Engineer: What surface does this minibinder cover on its target, a histidine kinase from Rhizobium? The target sequence, possibly a single domain, is: MAQLALPLPTILVVEENAEARAAAVDAITAAGFNVTDASSGDDALRILQVQHDIGLVFTSINMIGNIDGVGLAVRIHRDWPKLAIVMTSAVVALRQSSLPQRCRFLKKPYRLEDAIRCFRLLL

The 78-residue starting design is: MSRLLSELRFLNSLPVEGLEEESEEADELIKRVENGGDPKEHIEQIIEIYERMIKENPDAKNVLEQHIRMFKKLKEAQ

Here is the predicted structure of the unmutated complex.
């Protein structure tokens, strides 16, 4: 990290459960990151279109709405390919040869400190 | 075409534990598209693989249905 005068990247937390979302926001803020949040995949896409300092999207796969978690990840891969993505999943086995360099999965249950560790590695 | 292949590969890179053989089967179909095969035909076959995955692992149904929805969107864009 050689750029001390530039804004820190923002983590976009996408989580429909308000208590889980608030807990993630609190933990990420306490860890020193800028953070914004969305309660749906649609809201996350709207934020990504206007907020250009987002460097990482932290999302649950188990979202409800027009855009689900896999759909959000595909749209980010397509339209913002430099963004890091940390996805949470109850059942995910990753094939290393197919994995994008800036994508990580956290199998549920996970600790927020493990998510924070991923953020530090990707940012 | 490289955009389609990138999206197909990304989608199939999110494998469900225990379904690696099915994921490899889908990779072969993606390879056929890369080699000039008809995208709509091969994506439909990938969807059929994912529908079989649901039968084999009903607990992953919610996640696998998300994959199928995205494969369908990619197929219809062709």
């Amino acid at each position: 990290m050689a750029q001390l005068a530039l804004p820190l990247p923002t983590i976009l937390v996408v989580e429909e459960n308000a208590e889980a979302r608030a807990a993630a926001v609190d933990a990420i803020t306490a860890a020193g990151f800028n953070v914004t949040d969305a309660s749906s995949g649609d809201d996350a896409l709207r934020i990504l279109q206007v907020q250009h300092d987002i460097g990482l999207v932290f999302t649950s796969i188990n979202m409800i709405g027009n855009i689900d978690g896999v759909g959000l990840a595909v749209r980010i891969h397509r339209d913002w390919p430099k963004l890091a993505i940390v996805m949470t999943s109850a059942v995910v086995a990753l094939r290393q040869s197919s994995l994008p360099q800036r994508c990580r999965f956290l199998k549920k249950p996970y600790r927020l400190e493990d998510a924070i560790r991923c953020f530090r590695l990707l940012l | 075409m490289s955009r389609l292949l990138s999206e197909l590969r990304f989608l199939n890179s999110l494998p469900v534990e225990g379904l690696e053989e099915e994921s490899e089967e889908a990779d072969e179909l993606i390879k056929r598209v890369e080699n000039g095969g008809d995208p709509k035909e091969h994506i439909e076959q990938i969807i059929e693989i994912y529908e079989r995955m649901i039968k084999e692992n009903p607990d992953a149904k919610n996640v696998l249905e998300q994959h199928i929805r995205m494969f369908k969107k990619l197929k219809e864009a062709q």

Analyst: It covers one face of a target helix and the neighbouring loops, mainly using its own first and fourth helices. All structures and binding effects here are computed predictions, not experimental findings.

Engineer: Each design builds on the best so far, the incumbent. Should I expect the binder mutations S6->D and N62->S to boost binding?

Analyst: Yes, a boost is predicted, and both carry forward. In helix 1, D6 keeps serine's hydrogen bond to target H77 and also rests against it. In helix 4, S62 hydrogen-bonds to target N62, where the binder's asparagine had no steady partner. Either mutation could be responsible.

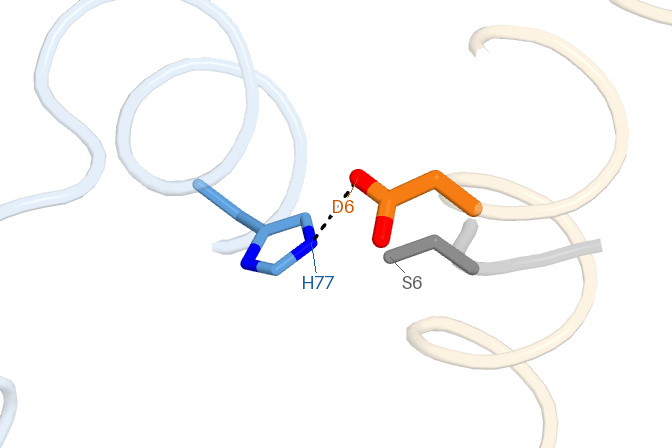
S6->D beside target H77, with the old side chain gray, the new one orange and target residues blue. Only one of the repeated predictions is pictured each time, with dashes for its possible hydrogen bonds; some don't hold up in repeat predictions, and the text doesn't count them.

Engineer: Estimate whether F10->Y with L11->R improves, impairs, or maintains binding.

Analyst: It likely impairs it severely, with no reliable pose predicted. In helix 1, F10 nestles among target A73, V74, H77, P100 and C103, while L11 grazes target V70 and V74. A hydroxyl or a charge is plausibly costly to bury in this largely nonpolar patch.

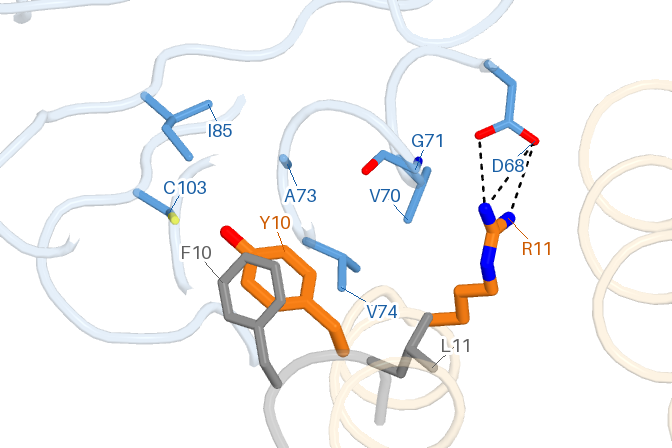
F10->Y and L11->R with target D68, V70, G71, A73, V74, I85 and C103.

Engineer: How would you describe the impact of D59->V?

Analyst: Strongly negative, most likely; the prediction finds no convincing placement. D59, in helix 4, only brushes target V91 and V92, so its contacts don't explain such a large loss.

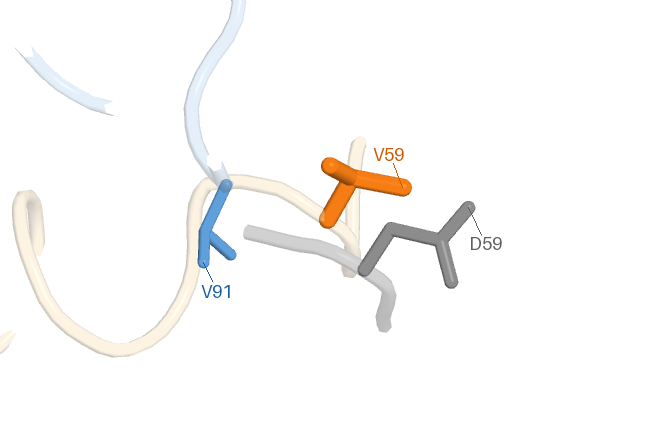
D59->V near target V91.

Engineer: After E20->D, does binding go down?

Analyst: No, it is predicted to stay about level, so the incumbent keeps E20. Both acids lie against target R95 from helix 2 and form a salt bridge, suggesting that either length can deliver the charge.

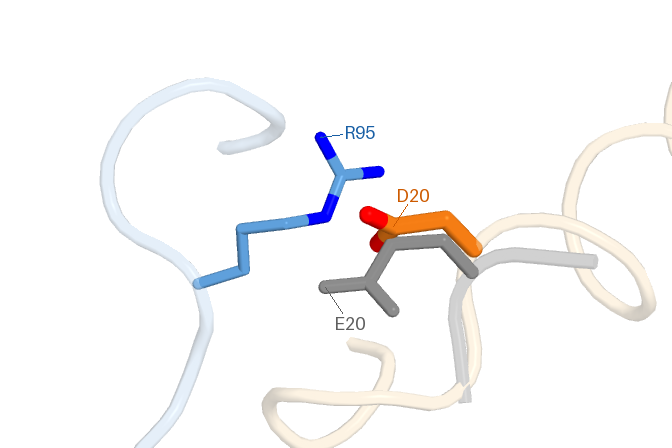
E20->D beside target R95.

Engineer: Determine whether L74->F retains, exceeds, or falls short of the incumbent's binding.

Analyst: It exceeds it in the prediction and becomes the incumbent. L74, in helix 4, has no steady target contact, whereas the larger phenylalanine just reaches target V74. That may extend the nonpolar interface, though the touch is light and binder P15 loses a backbone hydrogen bond to target R95.

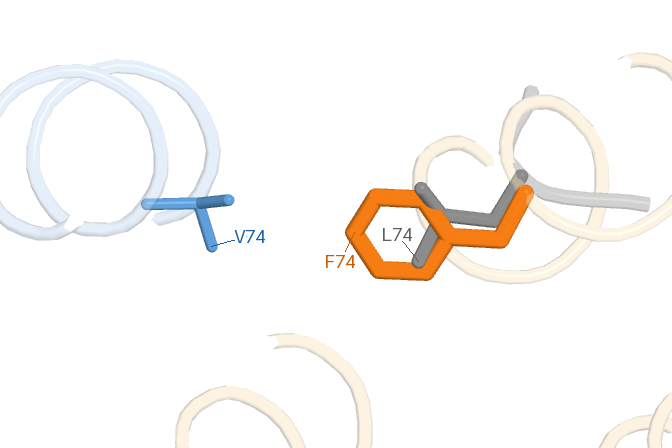
Binder L74->F near target V74.

Engineer: How does combining H67->Y, M70->K and F74->L change affinity?

Analyst: It lowers predicted affinity sharply. All three sit in helix 4. Y67 presses closer to target V70 than histidine does, but L74 gives up the touch on target V74, and K70 keeps only target G71 where methionine also covers V74. Putting a charge on that nonpolar surface may contribute. P15 regains its backbone bond and binder V63 meets target V91, without rescuing the design.

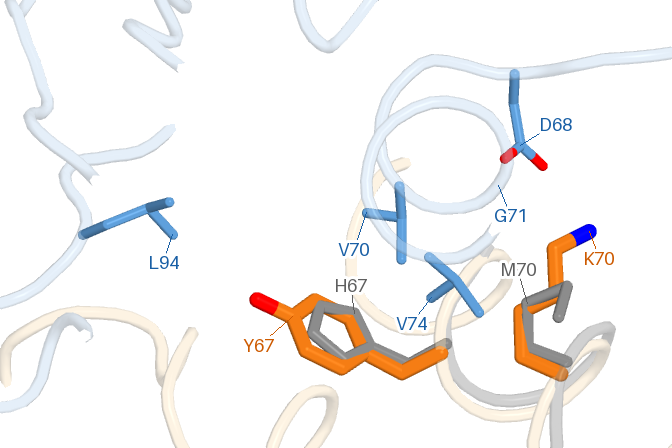
M70->K and H67->Y with target D68, V70, G71, V74 and L94.

Engineer: Should I expect L11->A with V63->R to boost binding?

Analyst: No, expect a steep decline, with no dependable pose. In the incumbent, L11 covers target V74, and V63 in helix 4 sits against target I61 and V92. Alanine may leave a gap, while arginine may crowd a nonpolar site.

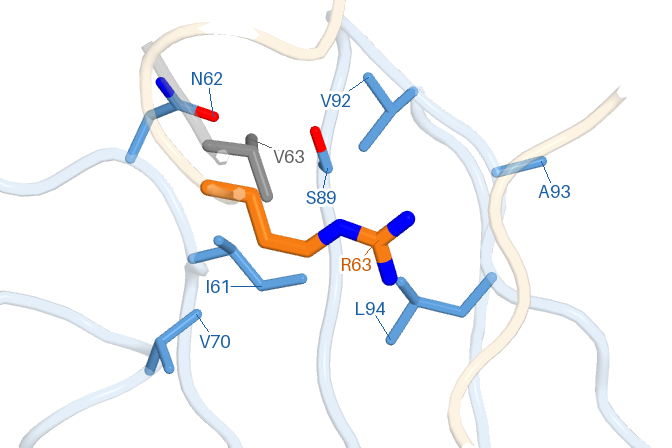
V63->R laid onto the earlier design's pose, with target I61, V70, V92 and L94 among the residues drawn.

Engineer: Estimate whether R3->V improves, impairs, or maintains binding.

Analyst: It is predicted to impair it. In the starting design, R3 of helix 1 lies near the like charge of target R78, but in this comparison neither arginine nor valine makes steady contact. The contacts offer no explanation; valine's weaker preference for helices is one possibility.

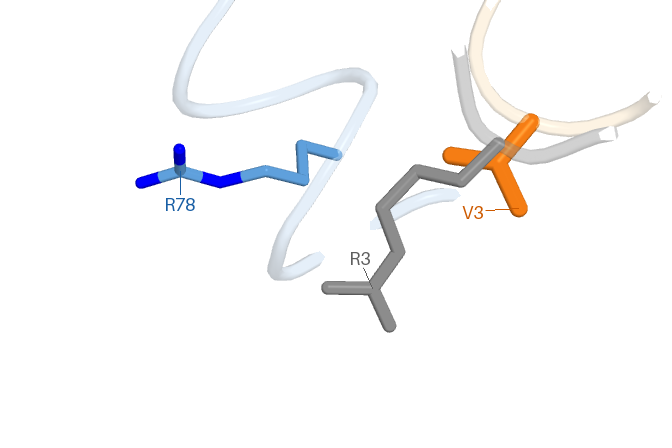
R3->V with target R78.

Engineer: How would you describe the impact of S13->N, Q66->E and R69->V together?

Analyst: Very negative, most likely, and no trustworthy pose is predicted. In the incumbent, S13 of helix 1 has a backbone hydrogen bond with target S98. In helix 4, Q66 hydrogen-bonds to the backbone of target I61, G69 and V70, and R69 pairs with target D68. Glutamate lacks glutamine's donor group and would bring negative charge near D68 just as valine removes the positive partner.

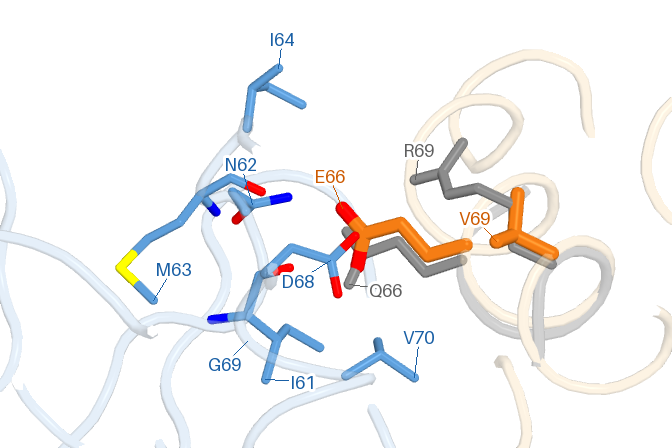
Q66->E and R69->V with target I61, N62, M63, I64, D68, G69 and V70.

Engineer: After L11->V, L14->F and E17->D, does binding go down?

Analyst: Yes, predicted binding falls. The shorter V11 only skims target V74, which leucine packs against. In the binder's loop, F14 keeps leucine's contact with target M87 and adds L94 and L99, while D17 preserves the backbone bond to target A93. Looser packing at position 11 may outweigh the additions, but it isn't isolated.

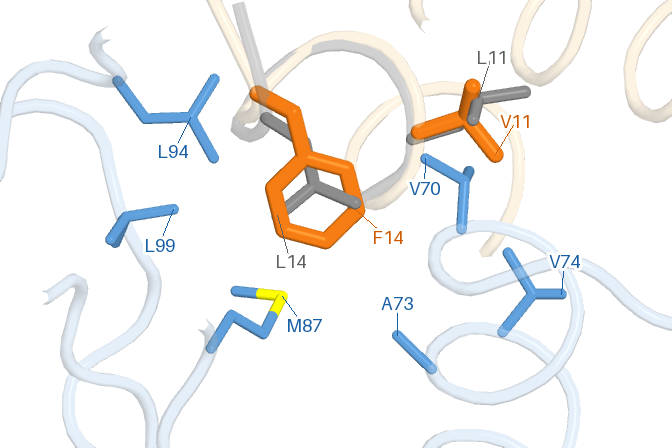
L14->F and L11->V with target V70, A73, V74, M87, L94 and L99.

Engineer: Does K40->R retain, exceed, or fall short of the incumbent's binding?

Analyst: It is expected to roughly retain it, so the incumbent stands. This helix 3 swap preserves the charge, and neither residue steadily contacts the target.

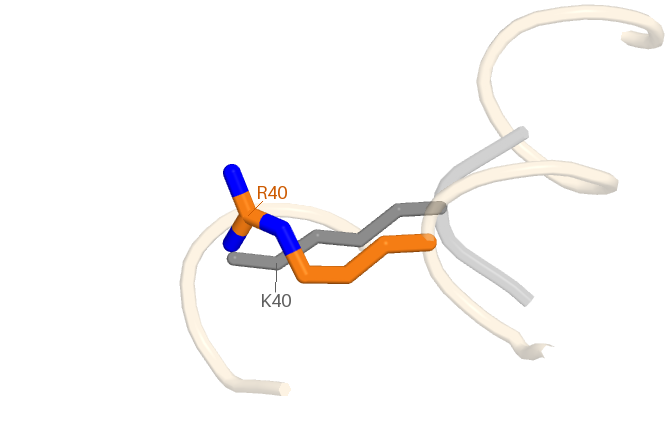
K40->R, with no target residue close enough to be drawn.

Engineer: How does S23->Q with F74->W change affinity?

Analyst: It lowers modelled affinity. In helix 2, Q23 loses serine's faint contact with target R95. W74 packs more fully on target V74 than phenylalanine does, and P15 recovers its backbone bond, but binder M70 loses target G71. The bigger ring may disturb its neighbour.

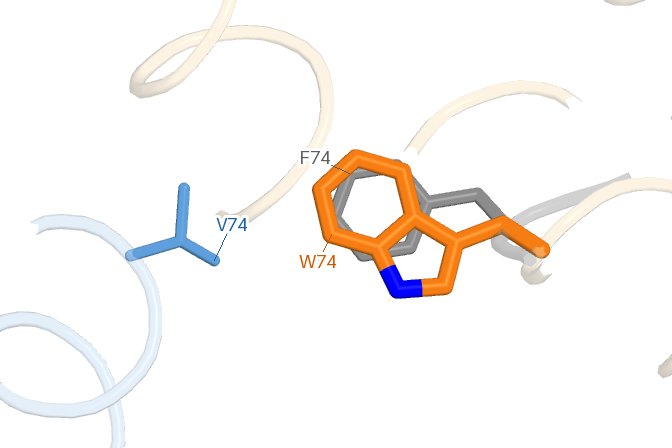
Binder F74->W beside target V74.

Engineer: Should I expect Q66->A to boost binding?

Analyst: No, expect a decline. Alanine still rests on target V70, but loses the contact with D68 and the hydrogen bonds to the target backbone at I61, G69 and V70. As a lone mutation, it supports a useful role for glutamine's amide.

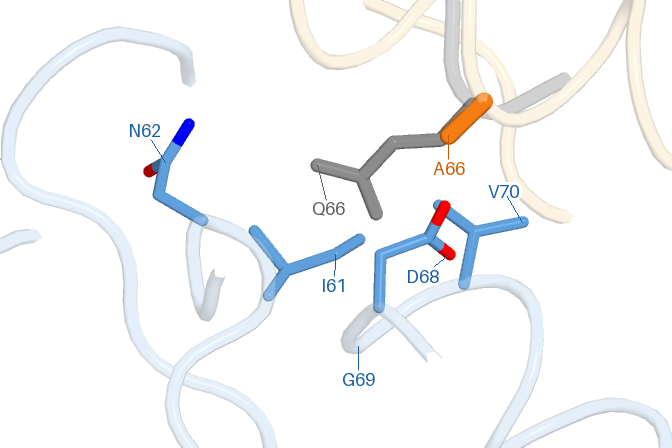
Q66->A with target I61, N62, D68, G69 and V70.

Engineer: Estimate whether S13->W with Q66->N improves, impairs, or maintains binding.

Analyst: A large impairment is predicted. W13 trades the hydrogen bond with target S98 for packing on S98, L99 and P100, and binder D6 stops resting against target H77. N66 bonds to target D68 in place of glutamine's backbone partners, suggesting the shorter amide cannot reach them. Either mutation may contribute.

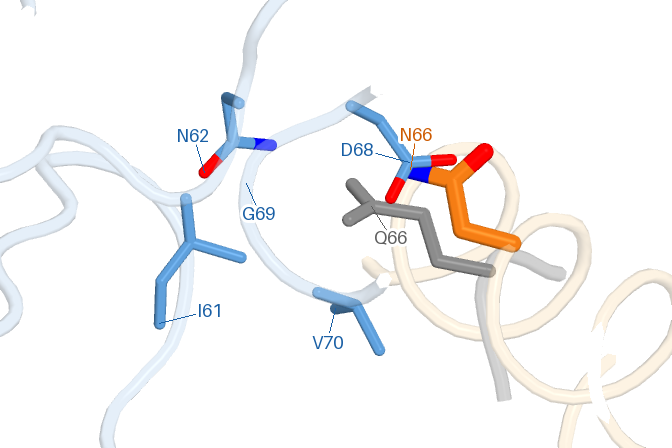
Q66->N with target I61, N62, D68, G69 and V70.

Engineer: How would you describe the impact of P15->A, K31->E and K40->R?

Analyst: Strongly positive in the prediction, and all three join the incumbent. In the loop, P15 leans on target R95, whereas A15 makes a backbone-to-backbone hydrogen bond with it. Binder V63 also gains target V91. Position 31 in helix 2 and position 40 have no steady target contact before or after.

Replacing rigid proline may let the loop settle better, though proline makes that same bond in some poorer designs. K40->R alone is about neutral, but K31->E could contribute through overall charge.

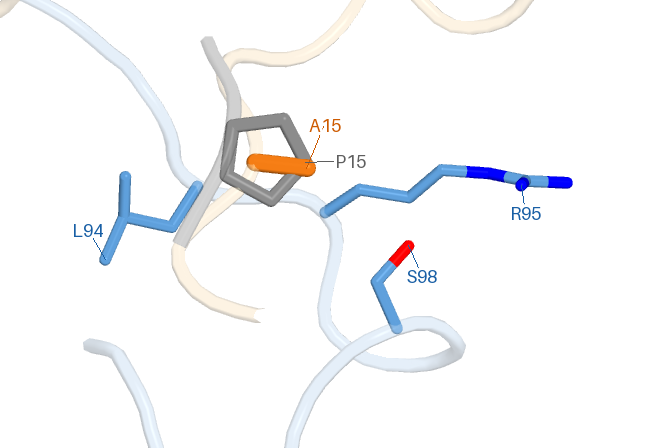
P15->A with target L94, R95 and S98.

Engineer: After E7->S and S62->E, does binding go down?

Analyst: Yes, it is predicted to drop a long way. In helix 1, S7 gives up glutamate's packing and salt bridge with target R78 and merely grazes target V74. E62 loses serine's hydrogen bond to target N62. Binder F74 settles onto target V74, but binder V16 and V63 lose target V92 and V91, respectively. Losing polar anchors on both helices plausibly loosens the fit.

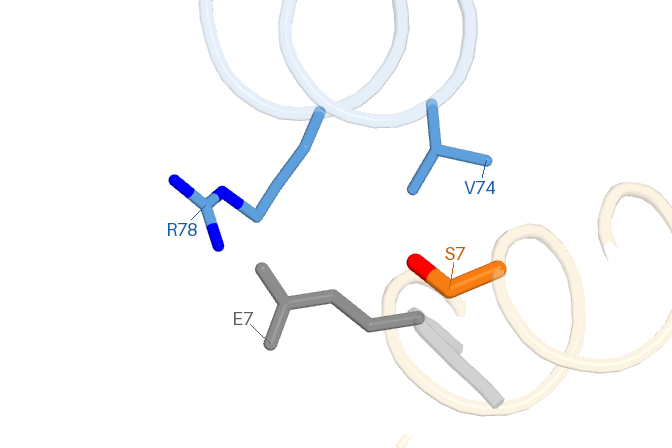
E7->S with target V74 and R78.

Engineer: Determine whether F10->S with E17->W retains, exceeds, or falls short of the incumbent's binding.

Analyst: It is expected to fall far short, with no credible pose. Serine would vacate much of the patch that F10 fills. E17 has a backbone bond to target A93 and lies against A93 and R95, where tryptophan would add bulk and remove a complementary charge. Their effects can't be separated.

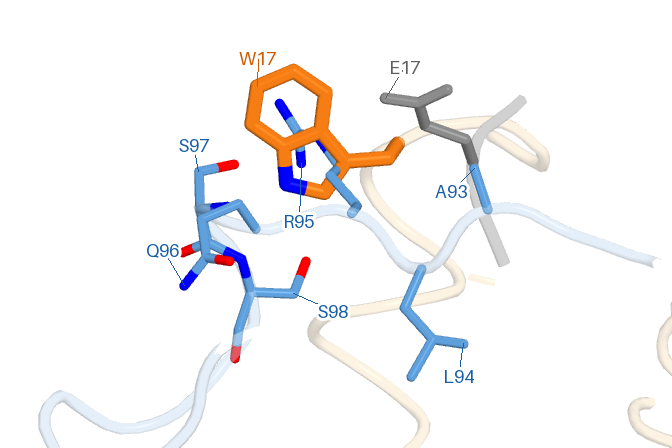
E17->W laid onto the earlier design's pose, with target A93, L94, R95, Q96, S97 and S98.

Engineer: Which design is best overall?

Analyst: The one carrying S6->D, P15->A, K31->E, K40->R, N62->S and L74->F. Its predicted binding is far better than the start's, and its interface is modelled with confidence. Its sequence is: MSRLLDELRFLNSLAVEGLEEESEEADELIERVENGGDPREHIEQIIEIYERMIKENPDAKSVLEQHIRMFKKFKEAQ

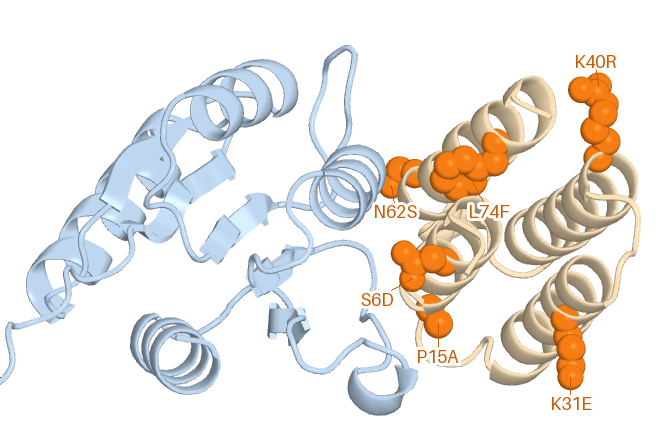
The whole final complex, target pale blue and binder pale orange, with side chains that differ from the start as orange spheres.

Engineer: What does this target want from a binder?

Analyst: The predictions favor a nonpolar centre: binder F10, L11 and M70 around target V74, with F74 nearby, L14 on target M87, and V16 and V63 against target V92. They favor polar groups with the reach to meet their partners: Q66 for the target backbone, D6 for target H77 and S62 for target N62. Complementary charges complete the rim, with E7 facing target R78, either acid at position 20 facing target R95, and R69 facing target D68. The favored loop pairs the backbones of A15 and E17 with target R95 and A93.

They argue against trimming Q66 or placing valine at binder positions 3 or 59. On the less direct evidence of combined mutations, they also discourage charges at positions 11, 63 and 70, shrinking F10 or L11, and removing the salt bridges. Extra bulk is no sure gain when existing contacts are lost alongside it.